# Designing a minibinder against FtsZ

The target is the cell division protein FtsZ from the PVC group.

Target sequence: MTDPSEKRFSTLHVPRTLVMGVGSSGSLAVSGLSGLPEEVMVAAVDTDSKLLAGLEIDHFICVGESITHGLSAGGAVELGRQLLEKDSSGIRRKLRDVDLVILVGGLGGGTASGALPVVTRIAREAGCLILAVVSMPFDFEGKMKKSAAEDSLKRVRTHADAVIRISNERLLSRADSDISAEDAFSRSHQVVRDGVGMLCRLISSVGVCSLDFACIHTMLKNCDGFCNLALGRAAGPTRAEVVAESLLTHPLLGNVEPWARAQGVIVGITGGPSLTLREIETVMKKIQEKLPAEVWFNFGVLVDPDCGDDLSAMVLLAEQWKEPLVDSAGRQIAVRGRGGQAEFALETVGKGRFAHVNPTIYNNQDLDVPTYIRREIKLPR

Starting binder: SKMTVEELIELAKEKIEKLKGDEEKIKYFIELYIAMFSFKNKNIQTQALEKLIKEIEKYEAEQ

A model of the two together, with the target as the first chain:
């Protein structure tokens, strides 16, 4: 850790991030993460040394080897907890210089159900900002696993700053009546990888408009309940509309009106060099039209050549918020009807680089901005 | 004590007009600025403009 005064200057918006998979399912989910910025480390923690050795992951910690001889805890929640309690030094070392830890686990299994609450507490003791991303068991896994998962979730919530709860059952549709258990779990792991991977890239990449550490800190510290995840990805000429609809109707949002009850929202957009203003506007406009007048809001945009023709987006949505809603200026958000004054102010845009821009015309046009305006805007070197 | 949406619009415009650096980055700042005029929720519009200004200031500091 550098001098605190130097921390104020040096890359304040790029946190040192650790993504840690806990238990067999969590370890499998994070092992597929790829293309992450250098500031992001990925680690796996499990009792099963053979599973860990088979993963494509740079860092792993096998706990309780002297007792289990490197084998699974066999679903015993209390054994998973005890093993982590007694063998935590490796985990504490990994967390030592971490600003943000993203803990990933499939609750209901013995190792993760017992261990994840312990790891969450250790991360709290280490001073990390903590996001827990937990999957809840499919219905086919049975009521005992569901009960164990719910008990463990309560304990994780005691120490985590925010929890994204992935309802595995919501990831299935009627078209999935013949899906194998392996494919169902693989789908769950992929949703976790997509969400965690995109979040990490938006936070840690140099982008058009980054999600900095202050933004993530505010979201996680104020989230009072569960943080909801929505994802969308599409290619082709209608990709922005398809992505926006995917976000708005995402299965993980399950509630009848989650958007109308939102109190805090983050939107992340990624695309290749072909990403256009109109596409960004389409996604942002469709989301903000569903949000209440009083909501904490932030966003990030990343242009990544590796996306090709894909447009991807994510939403984090909190229905409960610990502090009174305030705008970024510190004023409490209680004002309906502020909208009329902003439209009048838009006429002041008509000079300098913006001399030929009329916001009303711009809102109604195919963004066919005259070429000379675009070149003039690019001239300052 | 804090800026109105109108003041934020003018501040963002001023900062973009004076901004030096990579052409493509400045282009995206301009495009984000323009897109925010389509926002109907004024609370969100205010917060988006504040975010944009903060990003521009961060970029200025890196130059």
């Amino acid at each position: 850790m550098t001098d605190p005064s130097e921390k104020r200057f040096s890359t304040l918006h790029v946190p040192r991030t650790l993504v840690m998979g806990v238990g067999s399912s969590g370890s499998l989910a994070v092992s597929g993460l790829s293309g992450l910025p250098e500031e992001v480390m990925v680690a796996a923690v499990d009792t099963d040394s053979k599973l860990l050795a088979g993963l494509e992951i740079d860092h792993f910690i096998c706990v309780g080897e002297s007792i289990t001889h490197g084998l699974s805890a066999g679903g015993a929640v209390e054994l998973g907890r005890q093993l982590l309690e007694k063998d935590s030094s490796g985990i504490r070392r990994k967390l030592r210089d971490v600003d943000l830890v993203i803990l990933v686990g499939g609750l209901g299994g013995g190792t993760a159900s017992g261990a994840l609450p312990v790891v969450t507490r250790i991360a709290r003791e280490a001073g990390c900002l903590i996001l827990a991303v937990v999957s809840m068991p499919f219905d086919f896994e049975g009521k005992m696993k569901k009960s164990a998962a719910e008990d463990s979730l309560k304990r994780v919530r005691t120490h985590a700053d925010a929890v994204i709860r992935i309802s595995n059952e919501r990831l299935l549709s009627r078209a999935d009546s013949d899906i194998s258990a392996e494919d169902a779990f693989s789908r769950s792991h992929q949703v976790v990888r997509d969400g965690v991977g995109m979040l990490c890239r938006l936070i840690s990449s140099v982008g058009v408009c980054s999600l900095d550490f202050a933004c993530i800190h505010t979201m996680l510290k104020n989230c009072d309940g569960f943080c909801n995840l929505a994802l969308g990805r599409a290619a082709g000429p209608t990709r922005a509309e398809v992505v926006a609809e995917s976000l708005l109707t995402h299965p993980l949002l399950g509630n009848v009106e989650p958007w109308a009850r939102a109190q805090g929202v983050i939107v992340g957009i990624t695309g290749g060099p072909s990403l256009t203003l109109r596409e960004i506007e389409t996604v942002m406009k469709k989301i903000q039209e569903k949000l209440p007048a009083e909501v904490w809001f932030n966003f990030g945009v990343l242009v990544d050549p590796d996306c090709g023709d894909d447009l991807s987006a994510m939403v984090l949505l909190a229905e409960q918020w610990k502090e009174p809603l305030v705008d970024s200026a510190g004023r409490q958000i209680a004002v309906r009807g502020r909208g009329g004054q902003a439209e009048f102010a838009l006429e002041t845009v008509g000079k300098g680089r913006f001399a030929h821009v009329n916001p009303t015309i711009y809102n109604n046009q195919d963004l066919d901005v005259p070429t000379y305006i675009r070149r003039e805007i690019k001239l300052p070197r | 004590s804090k800026m109105t949406v109108e003041e934020l619009i003018e501040l963002a415009k001023e900062k973009i007009e004076k901004l030096k650096g990579d052409e493509e980055k400045i282009k995206y700042f301009i495009e984000l600025y323009i897109a925010m005029f389509s926002f109907k929720n004024k609370n969100i519009q205010t917060q988006a403009l504040e975010k944009l200004i903060k990003e521009i200031e961060k970029y200025e500091a890196e130059q």

All structures and binding effects described here are computed predictions, not measurements.

## Contacts along the target's strands and loops

Q: What do the binder edits E23K, F37W and Q47R do? E23 has no steady contact, F37 touches target P359, and Q47 lies against target W296 and F297, hydrogen-bonding to the V295 and F297 backbone.

A: The variant is predicted to bind much more weakly and cannot be placed reliably. Arginine may fail to reproduce glutamine's bonds to the strand, though the other edits could also matter.

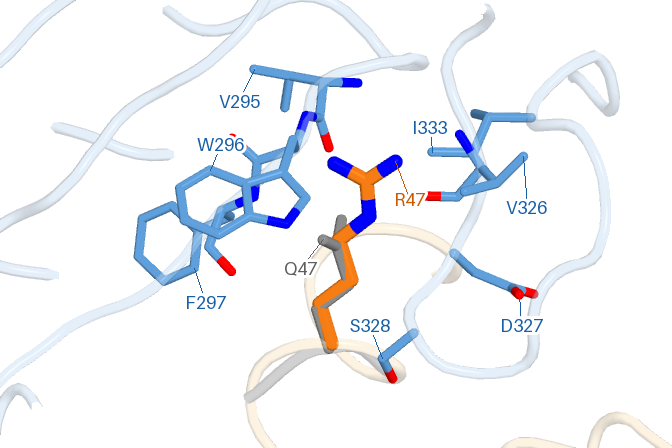
Q47R overlaid on the earlier pose, with the old side chain gray, the new one orange, and target residues including V295, W296 and F297 blue. In every panel, a dashed line is a polar contact in that particular model; the text goes by what most predictions agree on, which may be fewer bonds.

Q: How about K25Q with E50I? Binder K25 touches target V208 and hydrogen-bonds to the G207 backbone, while binder E50 has no regular partner.

A: Predicted binding is far weaker, with no dependable pose. Shorter, uncharged glutamine may lose the backbone bond.

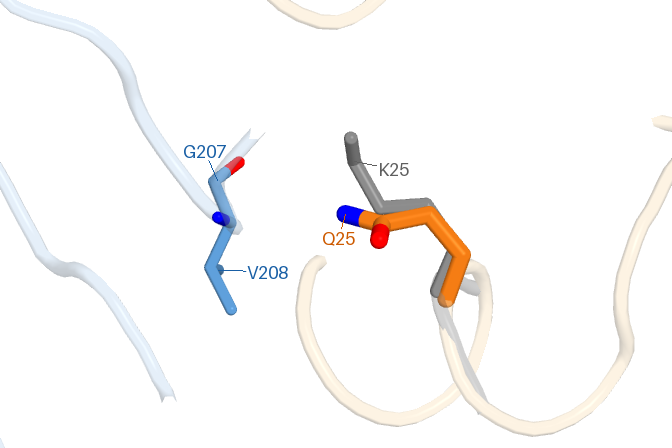
K25Q overlaid on the earlier pose, beside target G207 and V208.

Q: What follows from K2E, E23I and A48R? Binder K2 touches target A329, binder E23 has no steady contact, and binder A48 grazes target F299.

A: This variant is expected to bind much more weakly, and its placement is uncertain. Arginine may be too bulky for the space beside target F299.

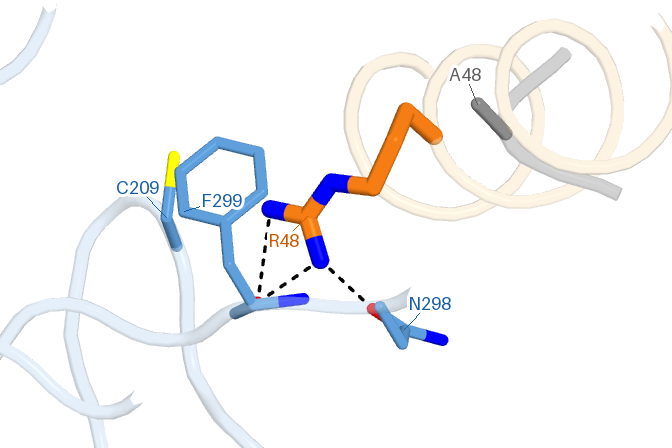
A48R near target C209, N298 and F299.

Q: What do E17L and K58E do together? Binder E17 has no lasting contact, and K58 only brushes target H13 and S210.

A: Modelled binding is far weaker, and no clear pose emerges. The charge reversal might repel the nearby target D212, but such faint contacts explain little.

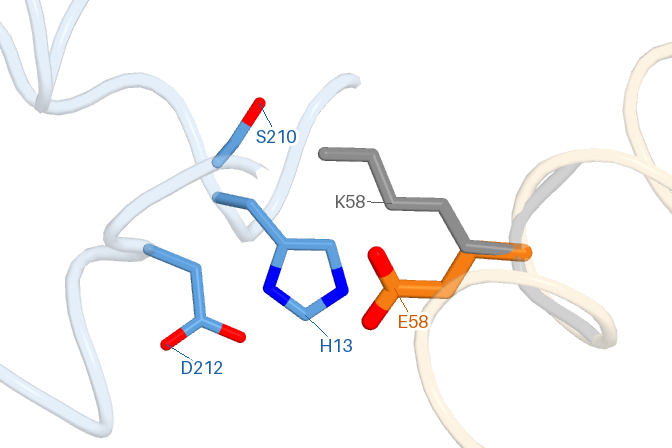
K58E overlaid on the earlier pose, near target H13, S210 and D212.

Q: How do I34Y and K51M fare? Binder I34 touches target Y362. Binder K51 lies against target C209, N298 and F299, hydrogen-bonding to N298 and the backbone of S210 and F299.

A: The variant is predicted to bind more weakly, without a reliable pose. Methionine keeps much of lysine's reach but lacks its amino group, so lost hydrogen bonds are a plausible cause.

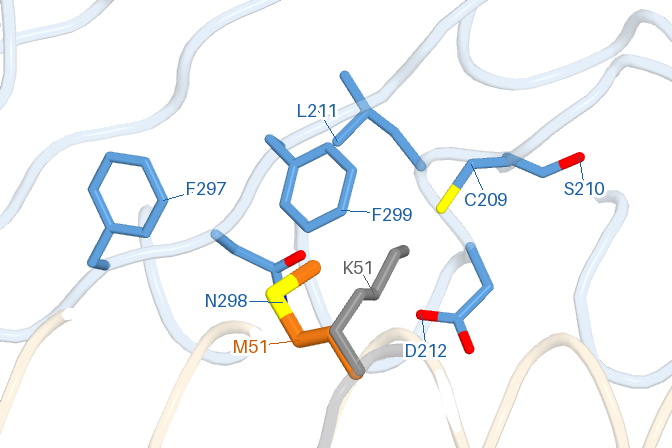
K51M overlaid on the earlier pose, among target C209, S210, N298 and F299.

## The binder's second helix and the adjoining loop

Q: What happens with F39Y and K40R? In the binder's loop, F39 rests on target M284 and Q288, and binder K40 skims target Q288.

A: Binding is predicted to be much weaker, and the pose is unresolved. Tyrosine's added hydroxyl or arginine's larger head may fit poorly against this target helix.

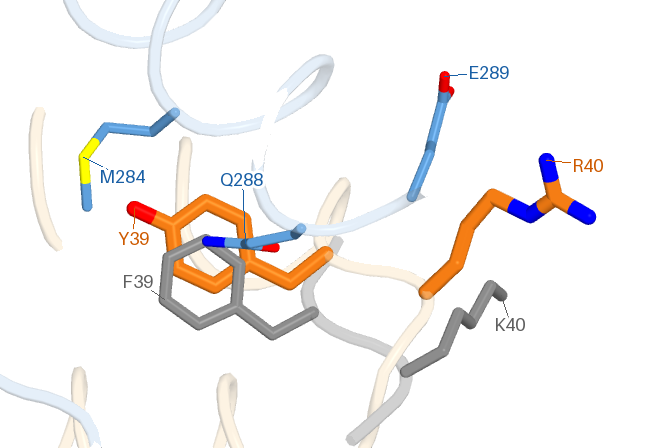
F39Y and K40R beside target M284, Q288 and E289.

Q: And V5L, F39T and K51G? Binder V5 has no steady contact, F39 meets target M284 and Q288, and binder K51 bonds to target S210, N298 and F299.

A: The variant is computed to bind far more weakly, with no trustworthy placement. Shrinking two interface side chains probably sacrifices both packing and hydrogen bonds. The starting binder remains the working design.

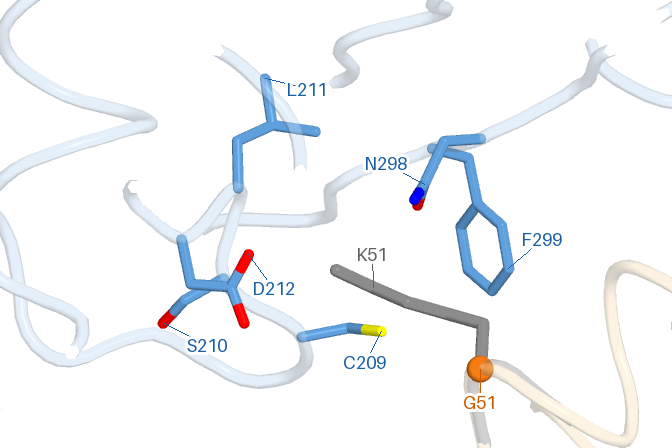
K51G overlaid on the earlier pose, near target S210, N298 and F299.

Q: What comes of F29L and E62Q? Binder F29, in the second helix, grazes target V208. Binder E62, in the third, has no regular partner.

A: This variant is predicted to bind more tightly and becomes the working design. Neither position gains a contact, but the pose shifts: binder I34 meets target L277, and binder S38 loses its hydrogen bond to target E281. The benefit may be indirect and cannot be assigned to either edit.

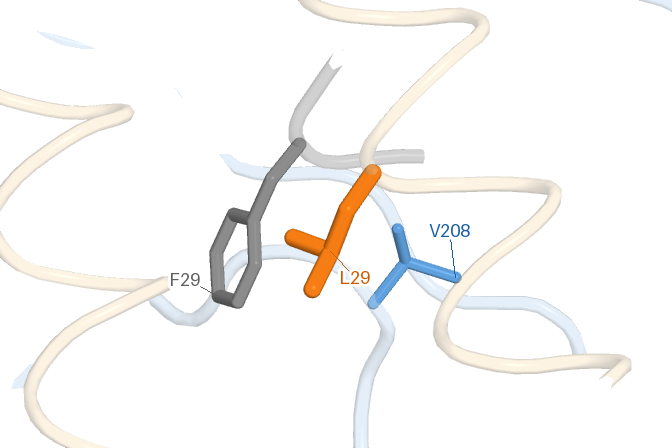
F29L beside target V208.

Q: What about Y28F, F39L and E55D? Binder Y28 touches target V208 and V303 and hydrogen-bonds to the P273 backbone. Binder F39 meets target M284 and Q288. Binder E55 touches target C209 and bonds to the S210 backbone.

A: Predicted binding tightens, and all three edits join the working design. Binder F28 contacts target V208, I280, V301 and V303, a nonpolar patch that plausibly suits a ring without a hydroxyl. Binder L39 adds target K285, while binder D55 only brushes the target loop. As the pose shifts, binder M3 and E7 reach target F354, and binder K25 loses its backbone bond.

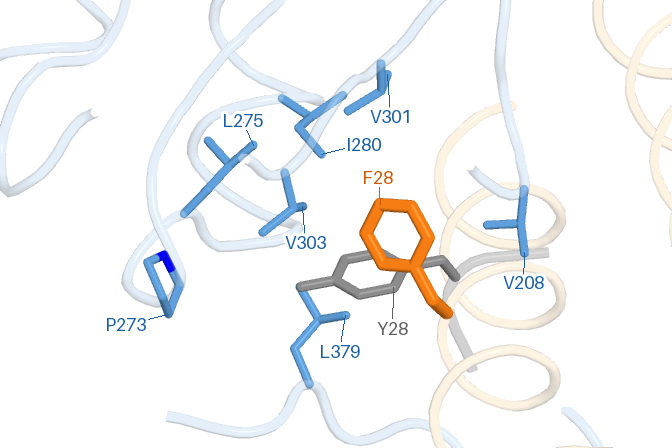
Y28F among target V208, P273, I280, V301 and V303.

Q: How do V5M, S38A and Y59W affect binding? Binder V5 lacks a steady contact, S38 again hydrogen-bonds to target E281 in the working design, and binder Y59 touches target V208.

A: The variant is expected to bind much more weakly. Binder A38 still touches target E281, but neither M5 nor W59 of the binder engages, and the shifted pose loses contacts with target F354 and V301. Removing serine's hydrogen-bonding hydroxyl and tyrosine's packing may both contribute.

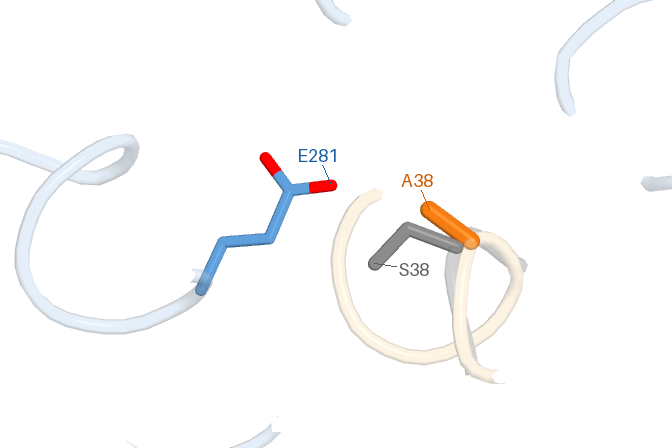
S38A beside target E281, with the old binder overlaid on the new pose.

Q: What results from L8A and K40S? Binder L8, in the first helix, has no lasting contact, and K40 lightly touches target Q288.

A: The variant is predicted to bind more tightly, and both edits are carried forward. Binder S40 hydrogen-bonds to target Q288 through both backbone and side chain, suggesting that a small polar residue suits this loop. Binder A8 has no steady contact, but could contribute to the shift that brings binder L32 onto target V301.

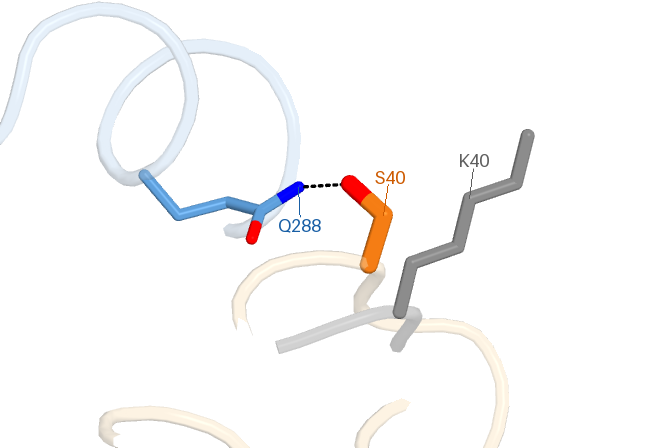
K40S beside target Q288.

## The binder's helical faces

Q: What do Q47M and I53M do in the third helix? Binder Q47 bonds to the backbone of target V295 and F297, while binder I53 has no regular partner.

A: Modelled binding is far weaker, in a different pose. Binder M47 still lies against target W296 and F297, and binder M53 meets target I373. The backbone bonds vanish, which suggests, as with Q47R, that glutamine's amide matters.

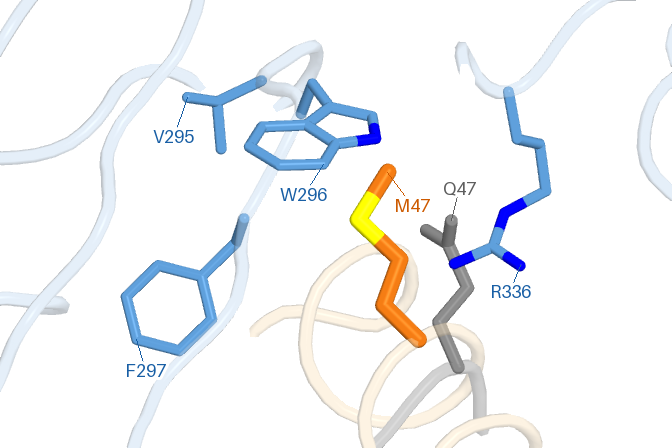
Q47M near target V295, W296 and F297, with the old binder overlaid on the new pose.

Q: How does the binder respond to I26N and I30W? Its I26 has no steady contact, and its I30 rests on target I373.

A: It is predicted to bind much more weakly and sits differently, with neither new residue engaging the target. Tryptophan may be too large here, and asparagine may destabilize the helix.

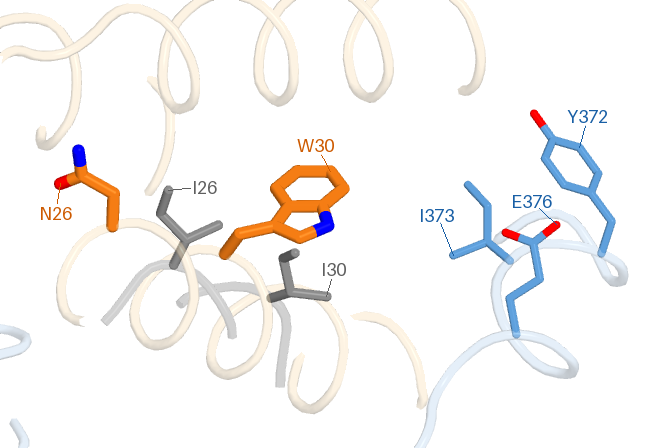
I30W and I26N with target Y372, I373 and E376.

Q: What about L11N, E23R and A35S? Of these binder positions, only A35 has a steady contact, with target E281.

A: Expected binding is far weaker, and the pose changes. Binder S35 keeps that contact, so the local contacts do not explain the result. Replacing a helical leucine with asparagine might disturb the binder's fold.

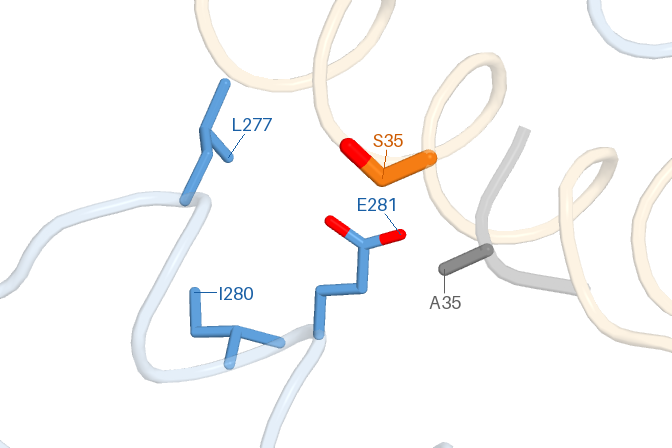
A35S near target L277, I280 and E281.

Q: What follows from E31Q, L39M and D55E? Binder E31 touches target L277, binder L39 spans target M284, K285 and Q288, and binder D55 now meets target V208 and C209.

A: The variant is predicted to bind much more weakly. Binder Q31 keeps its contact, but M39 retains only target Q288 and binder E55 only target C209. The pose shifts, and binder S40 loses its side-chain hydrogen bond. Branched leucine may seat the loop better than flexible methionine, though no edit is isolated.

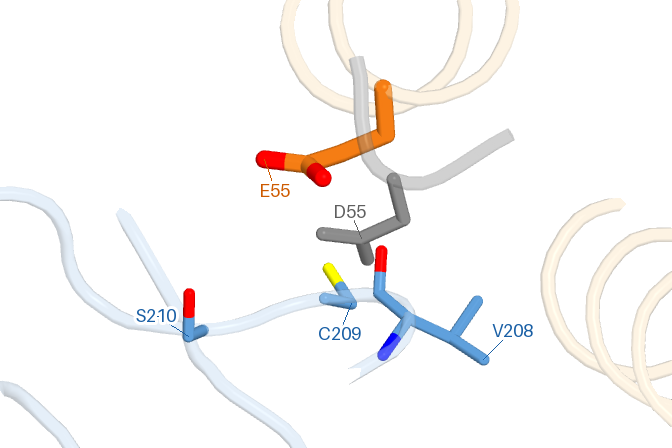
D55E beside target V208, C209 and S210.

## The whole interface

The best design carries L8A, Y28F, F29L, L39 in place of F39, K40S, E55D and E62Q, and is predicted to bind far more tightly than the starting binder.

Final binder: SKMTVEEAIELAKEKIEKLKGDEEKIKFLIELYIAMFSLSNKNIQTQALEKLIKDIEKYEAQQ

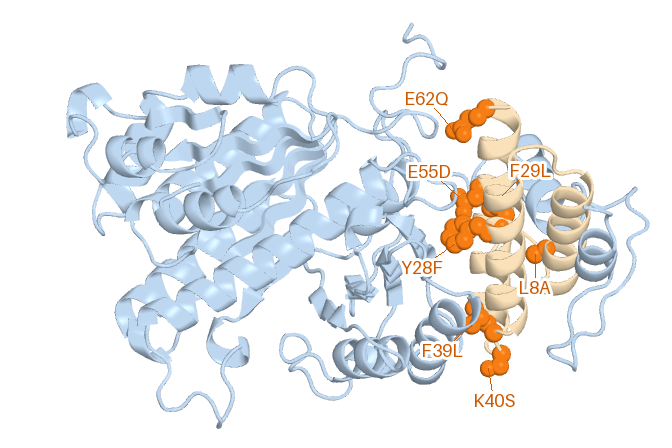
The final complex, with the target pale blue, the binder pale orange and side chains that differ from the start as orange spheres.

The predictions favor a nonpolar face on the binder's second helix. Binder F28 and L32 together cover target V208, I280, V301 and V303, binder M36 meets target M284 and F299, and binder I30 and I34 meet target I373. In the adjoining binder loop, they favor leucine at 39 against the target helix and a small hydrogen-bonding serine at 40 beside target Q288.

They also favor keeping the polar anchors: binder S38 for target E281, binder Q47 for the backbone of target V295 and F297, and binder K51 for the backbone of target S210 and F299. Binder D55 and Y59 flank target V208.

Because edits always come in groups, each preference is an inference. With that caution, the predictions argue against removing those hydrogen-bonding groups, putting bulky residues at binder positions 30 or 48, or replacing nonpolar helix residues with asparagine, even away from the interface.